Student: The target is a cytochrome c domain-containing protein from Pseudomonadota, with this sequence: MTYRQTAILLLALCAGSAAAAPVNGEKIYTATCLACHGAGVLGAPKTGDKAGWKPRIAKGKPALYASALNGVKMMPPRGGNPALKDDEVKAAVDFMTAKSN

The starting minibinder is: SAKKAEFIRALKGMALANVIAMYNYFKRMALEEMAELRARGGSSRDRRRYRKLRRRYKVFKDGYEEFMRNQ

Predicted structure:
């Protein structure tokens, strides 16, 4: 292997590693959202309850993301964890909707 | 109560500081809404909303208190 081939391989591994670390929506859900959306506490729609989620899903993903990021009624912004990044919040929403569709 | 037990199981997966912060936020929001519903006067819709929220808050409060006793 030449130095150029070695350099390209190392750059590809570094780029691949950095680009291949996606947000785990299930993990975010479990750590932050499950307390209310698992049991349906305070009227939260339960994950897996297709009937309860249907009218919320009908609003569309942009509306669901905005509600989760900004809060709505009893649900706090970012599920009550201000340290969550936007993509982490969206990944948790995607997990819940995928389980409830 | 199966709902309370499920809630407590989920709390066990959270950092304690986050459990406390979450509880205080939801407590404040629930008490504020109950006070607002009482202040609006007694339409049948508002009385139903108040009773439902009070029942839901009791499950939430009882679950939190049971969780905290075991810490």
């Amino acid at each position: 292997m030449t130095y150029r081939q070695t350099a390209i391989l190392l750059l590809a591994l570094c780029a691949g590693s950095a680009a291949a670390a996606p947000v785990n929506g299930e993990k975010i859900y479990t750590a932050t959202c499950l307390a209310c959306h698992g049991a349906g506490v305070l009227g939260a729609p339960k994950t897996g309850d297709k009937a309860g989620w249907k009218p919320r899903i009908a609003k569309g993903k942009p509306a669901l993301y905005a509600s989760a990021l900004n809060g709505v009624k009893m649900m706090p912004p970012r599920g009550g964890n201000p340290a969550l990044k936007d993509d982490e919040v969206k990944a948790a929403v995607d997990f819940m909707t995928a389980k409830s569709n | 109560s199966a709902k309370k037990a499920e809630f407590i199981r989920a709390l066990k997966g959270m950092a304690l500081a986050n459990v406390i912060a979450m509880y205080n936020y939801f407590k404040r929001m629930a008490l504020e809404e109950m006070a607002e519903l009482r202040a609006r006067g007694g339409s049948s819709r508002d009385r139903r909303r108040y009773r439902k929220l009070r029942r839901r808050y009791k499950v939430f409060k009882d679950g939190y208190e049971e969780f905290m006793r075991n810490q």

Tutor: The structures and binding effects we discuss are computed, so treat them as plausible estimates rather than measurements.

Student: What does the swap F7->N in the binder's first helix do?

Tutor: Predicted binding is reduced. F7 lies against the target's A35 and V41, whereas the asparagine cannot be placed with confidence. A small polar amide is probably a poor substitute for a ring covering these nonpolar side chains. The start remains the parent sequence, the best design so far.

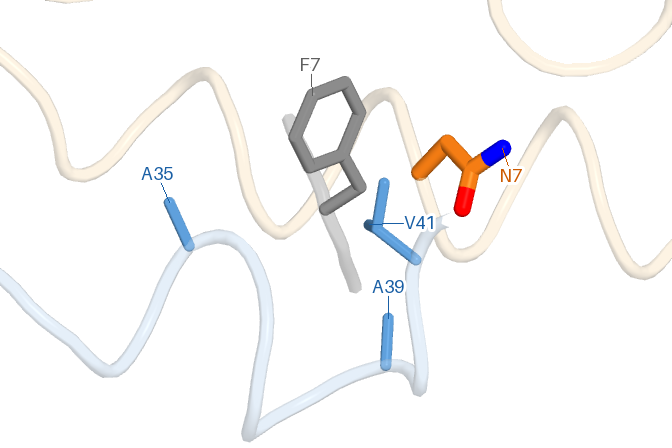
The binder's F7->N swap, with the old side chain gray, the new one orange, and target residues A35, A39 and V41 blue. Only one of the repeated predictions is pictured each time, with dashes for its possible hydrogen bonds; some don't hold up in repeat predictions, and the text doesn't count them.

Student: And A30->G, in the second helix?

Tutor: Predicted binding is essentially unchanged. Alanine and glycine both only graze the target's M74, so there seems little to lose with the methyl group. A30 stays.

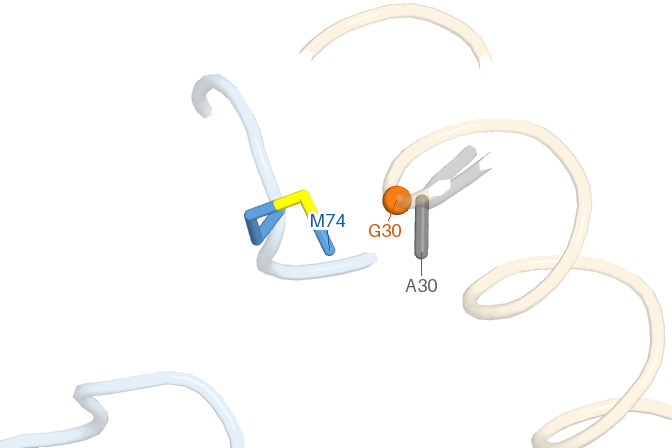
A30->G beside the target's M74.

Student: What about G13->H in the first helix together with A21->R in the second?

Tutor: This mutant is predicted to boost binding greatly. Neither original residue touches the target consistently, but H13 reaches the target's T30 and R21 its P82. The binder's N18 also meets target N81, and its Y25 gains a hydrogen bond to the backbone of target K73. The longer side chains plausibly widen the interface, though neither swap can be credited alone. Both enter the parent sequence.

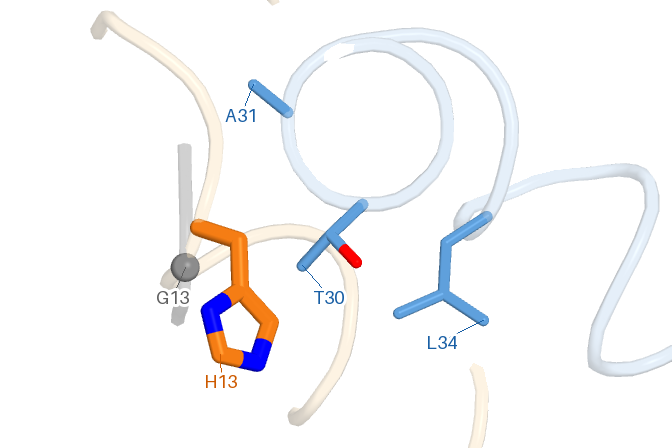
G13->H with target residues T30, A31 and L34.

Student: How does Y25->F in the second helix fare?

Tutor: It scores below the parent sequence. Besides bonding to the K73 backbone, the tyrosine lies along the target loop at M74, M75, P76 and P77. Phenylalanine lacks the hydroxyl, loses that bond and keeps only M75 and P76. The polar tip may help seat the ring along the loop, and Y25 is retained.

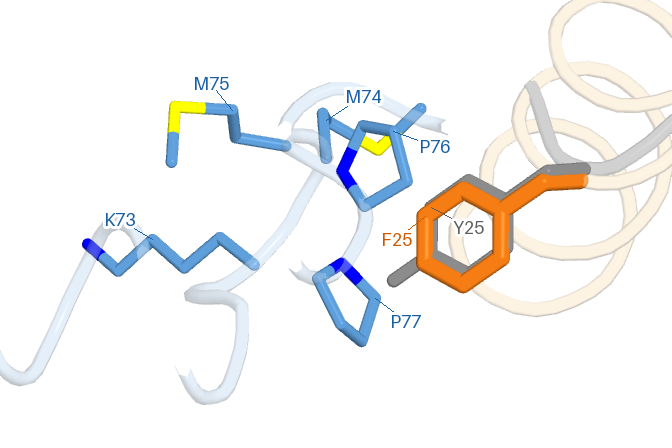
Y25->F along the target loop from K73 to P77.

Student: What happens with F60->V, in the third helix?

Tutor: Predicted binding is much improved, and V60 is carried forward. Valine touches the same target residues as phenylalanine, V41 and L42, so the local contacts don't explain the gain. Elsewhere, the binder's M22 meets target A35, and Y25 adds a hydrogen bond to the backbone of target M75. Perhaps a more compact hydrophobic side chain lets the helices settle better against the target.

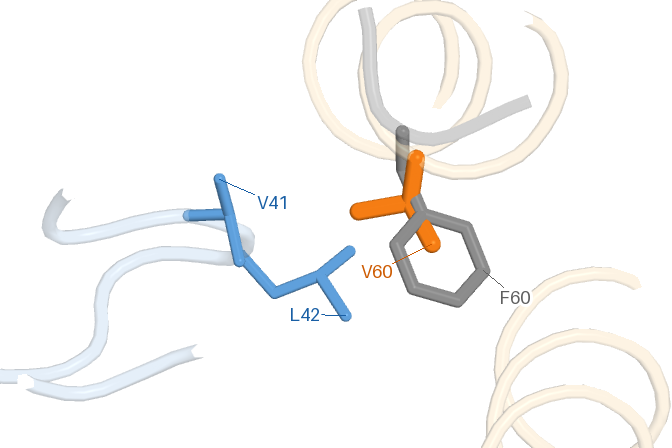
F60->V next to the target's V41 and L42.

Student: Back in the first helix, what does K3->Q do?

Tutor: It makes no clear difference to predicted binding. Both side chains rest against the target's A39 and V41. Glutamine adds hydrogen bonds to the target backbone at A39 and G40, while the binder's M22 loses its contact with A35. Such bonds may do little more than replace bonds to water. The parent sequence keeps K3.

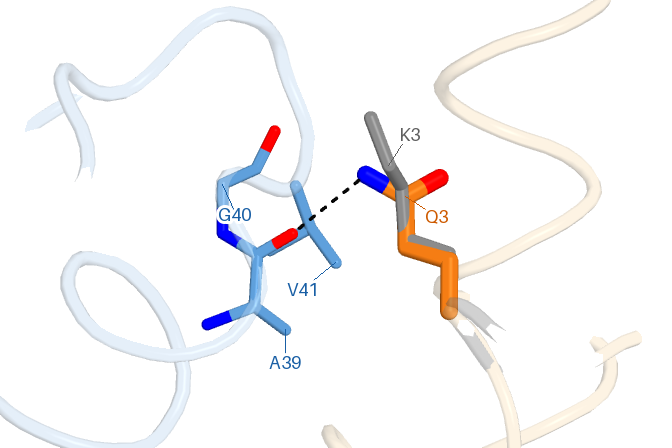
K3->Q with target residues A39, G40 and V41.

Student: And F26->M, in the second helix?

Tutor: The predicted effect is positive, so M26 joins the parent sequence. Phenylalanine touches the target's C36, L42, M74 and P76, while methionine keeps just C36 and L42. However, the binder's A30 and E33 now meet M74, and its L11 takes over from M22 against target A35. A flexible side chain may allow a better overall fit. The gain comes even though Y25 loses its hydrogen bonds to the target backbone.

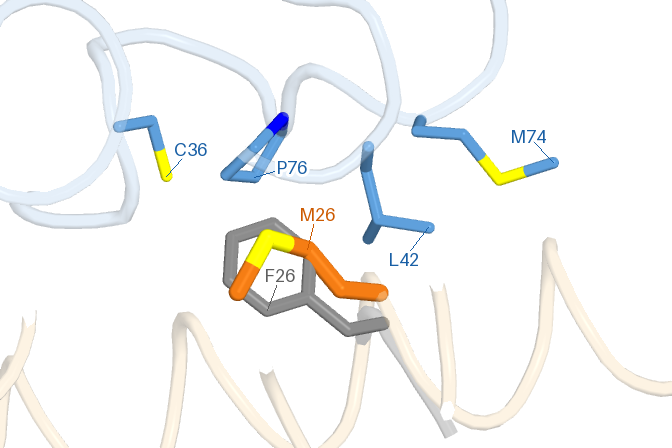
F26->M among the target's C36, L42, M74 and P76.

Student: What comes of A10->S, in the first helix?

Tutor: This mutant scores about level with the parent sequence. Serine sits against the target's helical L34 and A35, just as alanine does. It is probably small enough to fit, with no evident benefit from its hydroxyl. A10 remains.

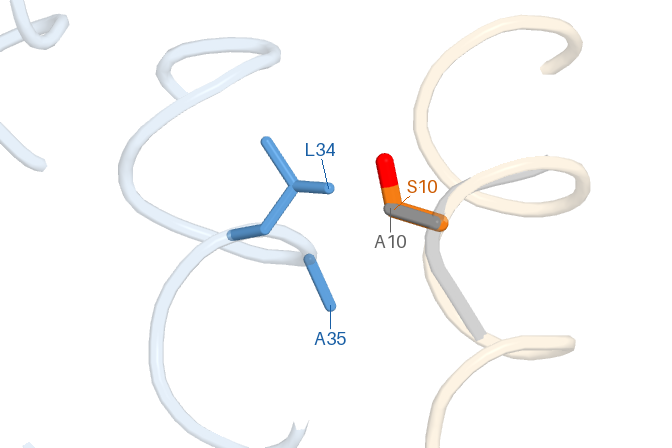
A10->S beside target residues L34 and A35.

Student: How about H13->Y, a turn further along?

Tutor: Predicted binding holds steady. Tyrosine preserves histidine's contact with the target's T30 and also reaches L34. Either ring seems to serve against this target helix, and the added contact brings no clear advantage, so H13 stays.

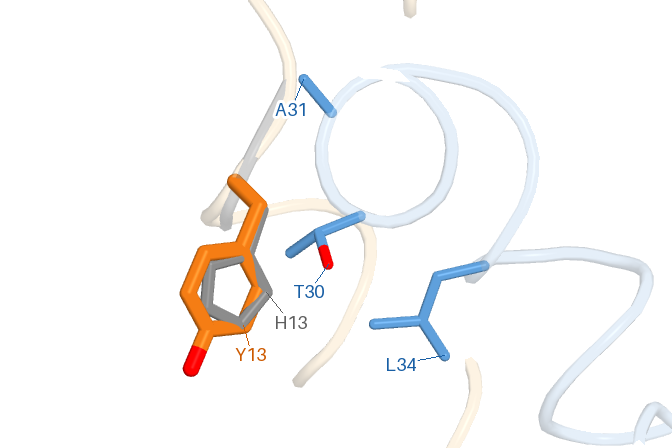
H13->Y with the target's T30, A31 and L34.

Student: What if E6->N in the first helix is combined with Y25->M?

Tutor: Together they are predicted to impair binding, and neither is kept. N6 touches the target's A39 as glutamate does. M25 holds on to target P76 and reaches G80, but gives up M74, M75 and P77. Among other shifts, the binder's N18 leaves target N81, and R21 loses a hydrogen bond to the G80 backbone. Position 25 looks the likelier cause, but this mutant alone cannot separate the swaps.

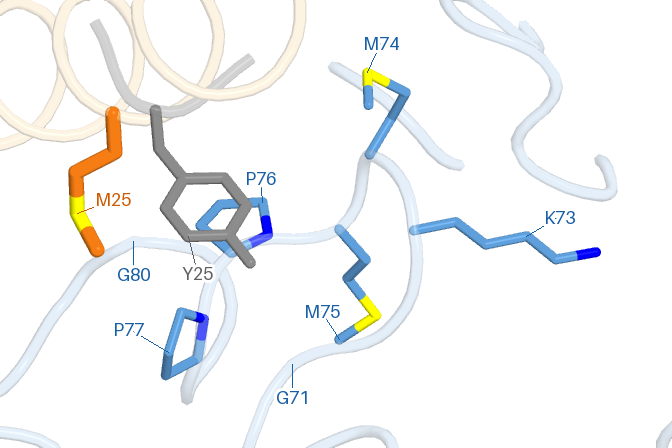
Y25->M with target residues including M74, P76, P77 and G80.

Student: What does E6->D do?

Tutor: The predicted effect is neutral. The shorter acid still touches the target's A39. The binder's K3 loses contact with target A39 and V41 at no apparent cost, which suggests those contacts contribute little. E6 is retained.

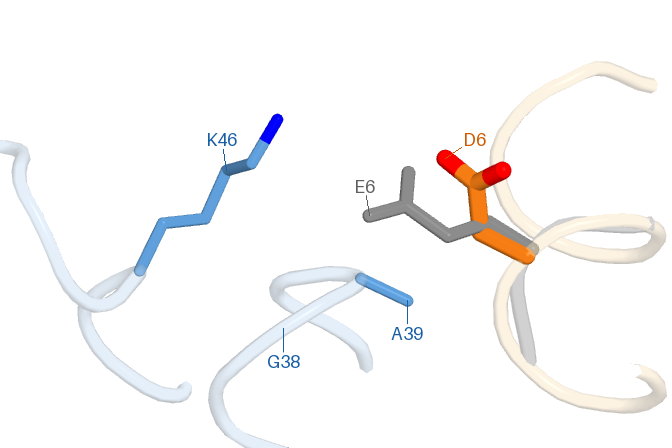
E6->D near the target's G38, A39 and K46.

Student: And Y25->H?

Tutor: Predicted binding is about the same. Histidine keeps the target's M74 and P76, lets go of M75 and P77, and forms a hydrogen bond to the K73 backbone. The binder's M29 also meets K73. Like tyrosine, histidine offers a flat ring with a polar group, which may be why it can stand in. The parent sequence still carries Y25.

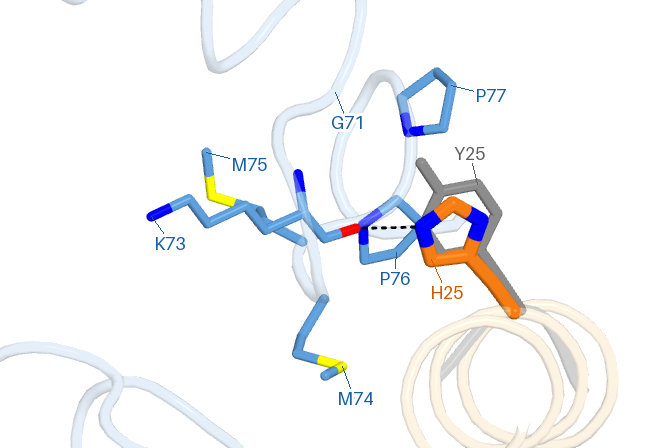
Y25->H alongside target residues G71 and K73 through P77.

Student: What about reversing a charge with E6->K?

Tutor: That leaves predicted binding effectively unchanged. Lysine keeps the contact with target A39, and also touches G38 and bonds to its backbone, but it brings a positive charge near the target's K46. These effects may cancel, or the position may simply matter little, as the aspartate mutant also suggests. E6 stays.

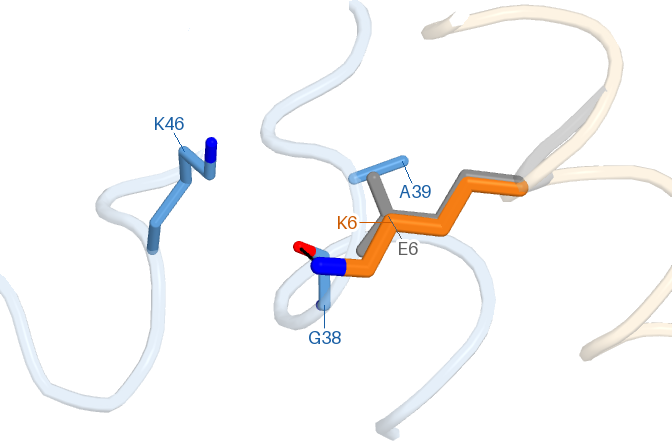
E6->K with target residues G38, A39 and K46.

Student: How does Y25->I compare with the parent sequence?

Tutor: It is predicted to diminish binding and is set aside. Of the target stretch from M74 to P77 that tyrosine covers, isoleucine touches only P76. The binder's R21 also loses its bond to target G80, and a salt bridge gained between binder E6 and target K46 does not make up the difference. A branched aliphatic side chain apparently cannot lie along this loop as a ring does.

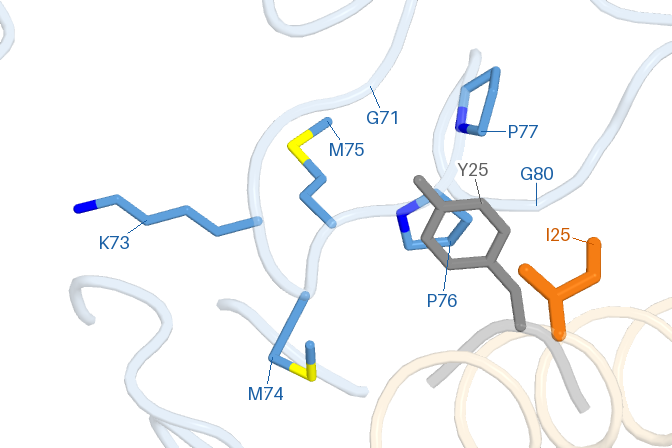
Y25->I beside the target loop, including M74, P76 and G80.

Student: And Y25->M by itself?

Tutor: The predicted effect is negative, so tyrosine remains. Methionine again touches only the target's P76 and G80, while the binder's N18 loses target N81 and R21 loses its bond to G80. This swap is therefore enough to reduce predicted binding without E6->N. Hydrophobic character alone seems insufficient here.

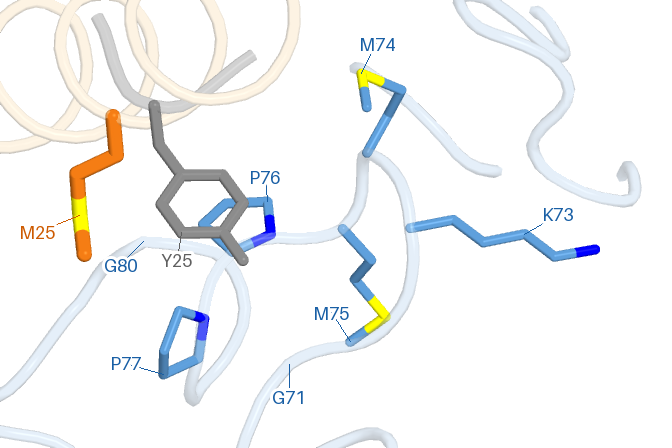
Y25->M alone, with target residues including K73, M74, P76 and G80.

Student: What does V60->G do?

Tutor: It scores below the parent sequence, which keeps V60. Valine rests against the target's V41 and L42, while glycine merely brushes V41. Removing the side chain probably leaves this nonpolar patch uncovered, and glycine may also loosen the helix. Since valine outranks phenylalanine too, an intermediate size appears to fit best.

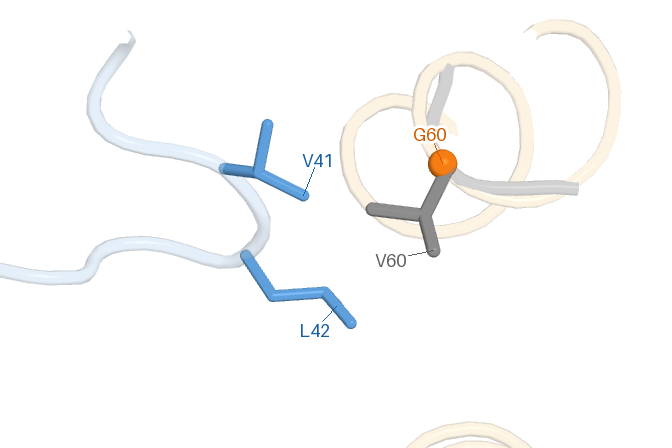
V60->G next to target residues V41 and L42.

Student: Which design ranks best overall?

Tutor: The one carrying G13->H, A21->R, F26->M and F60->V, whose predicted binding is far above that of the start and whose interface is modelled with confidence: SAKKAEFIRALKHMALANVIRMYNYMKRMALEEMAELRARGGSSRDRRRYRKLRRRYKVVKDGYEEFMRNQ

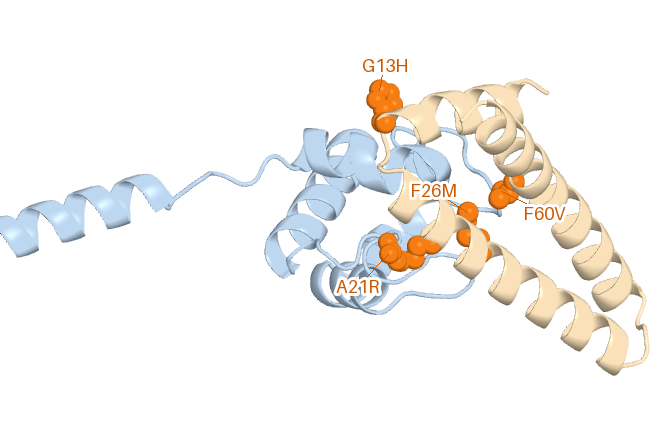
The whole final complex, with the target pale blue, the binder pale orange, and the side chains that differ from the start as orange spheres.

Student: So what does this target want from a binder?

Tutor: The predictions favor well-sized nonpolar side chains over the target's A35, C36, V41 and L42: phenylalanine at binder position 7, flexible methionine at 26 and compact valine at 60. Along the target loop from M74 to P77, they favor a ring with a polar group at binder position 25, either tyrosine or histidine, although a hydrogen bond to target K73 is not required. The binder's H13 and R21 are favored as a pair, reaching the target's T30 and its G80 and P82, with tyrosine serving about as well at 13.

Binder positions 3, 6, 10 and 30 tolerate the single swaps tried there. The predictions argue against asparagine at 7, phenylalanine, isoleucine or methionine at 25, phenylalanine at 26, and either a bulky ring or glycine at 60.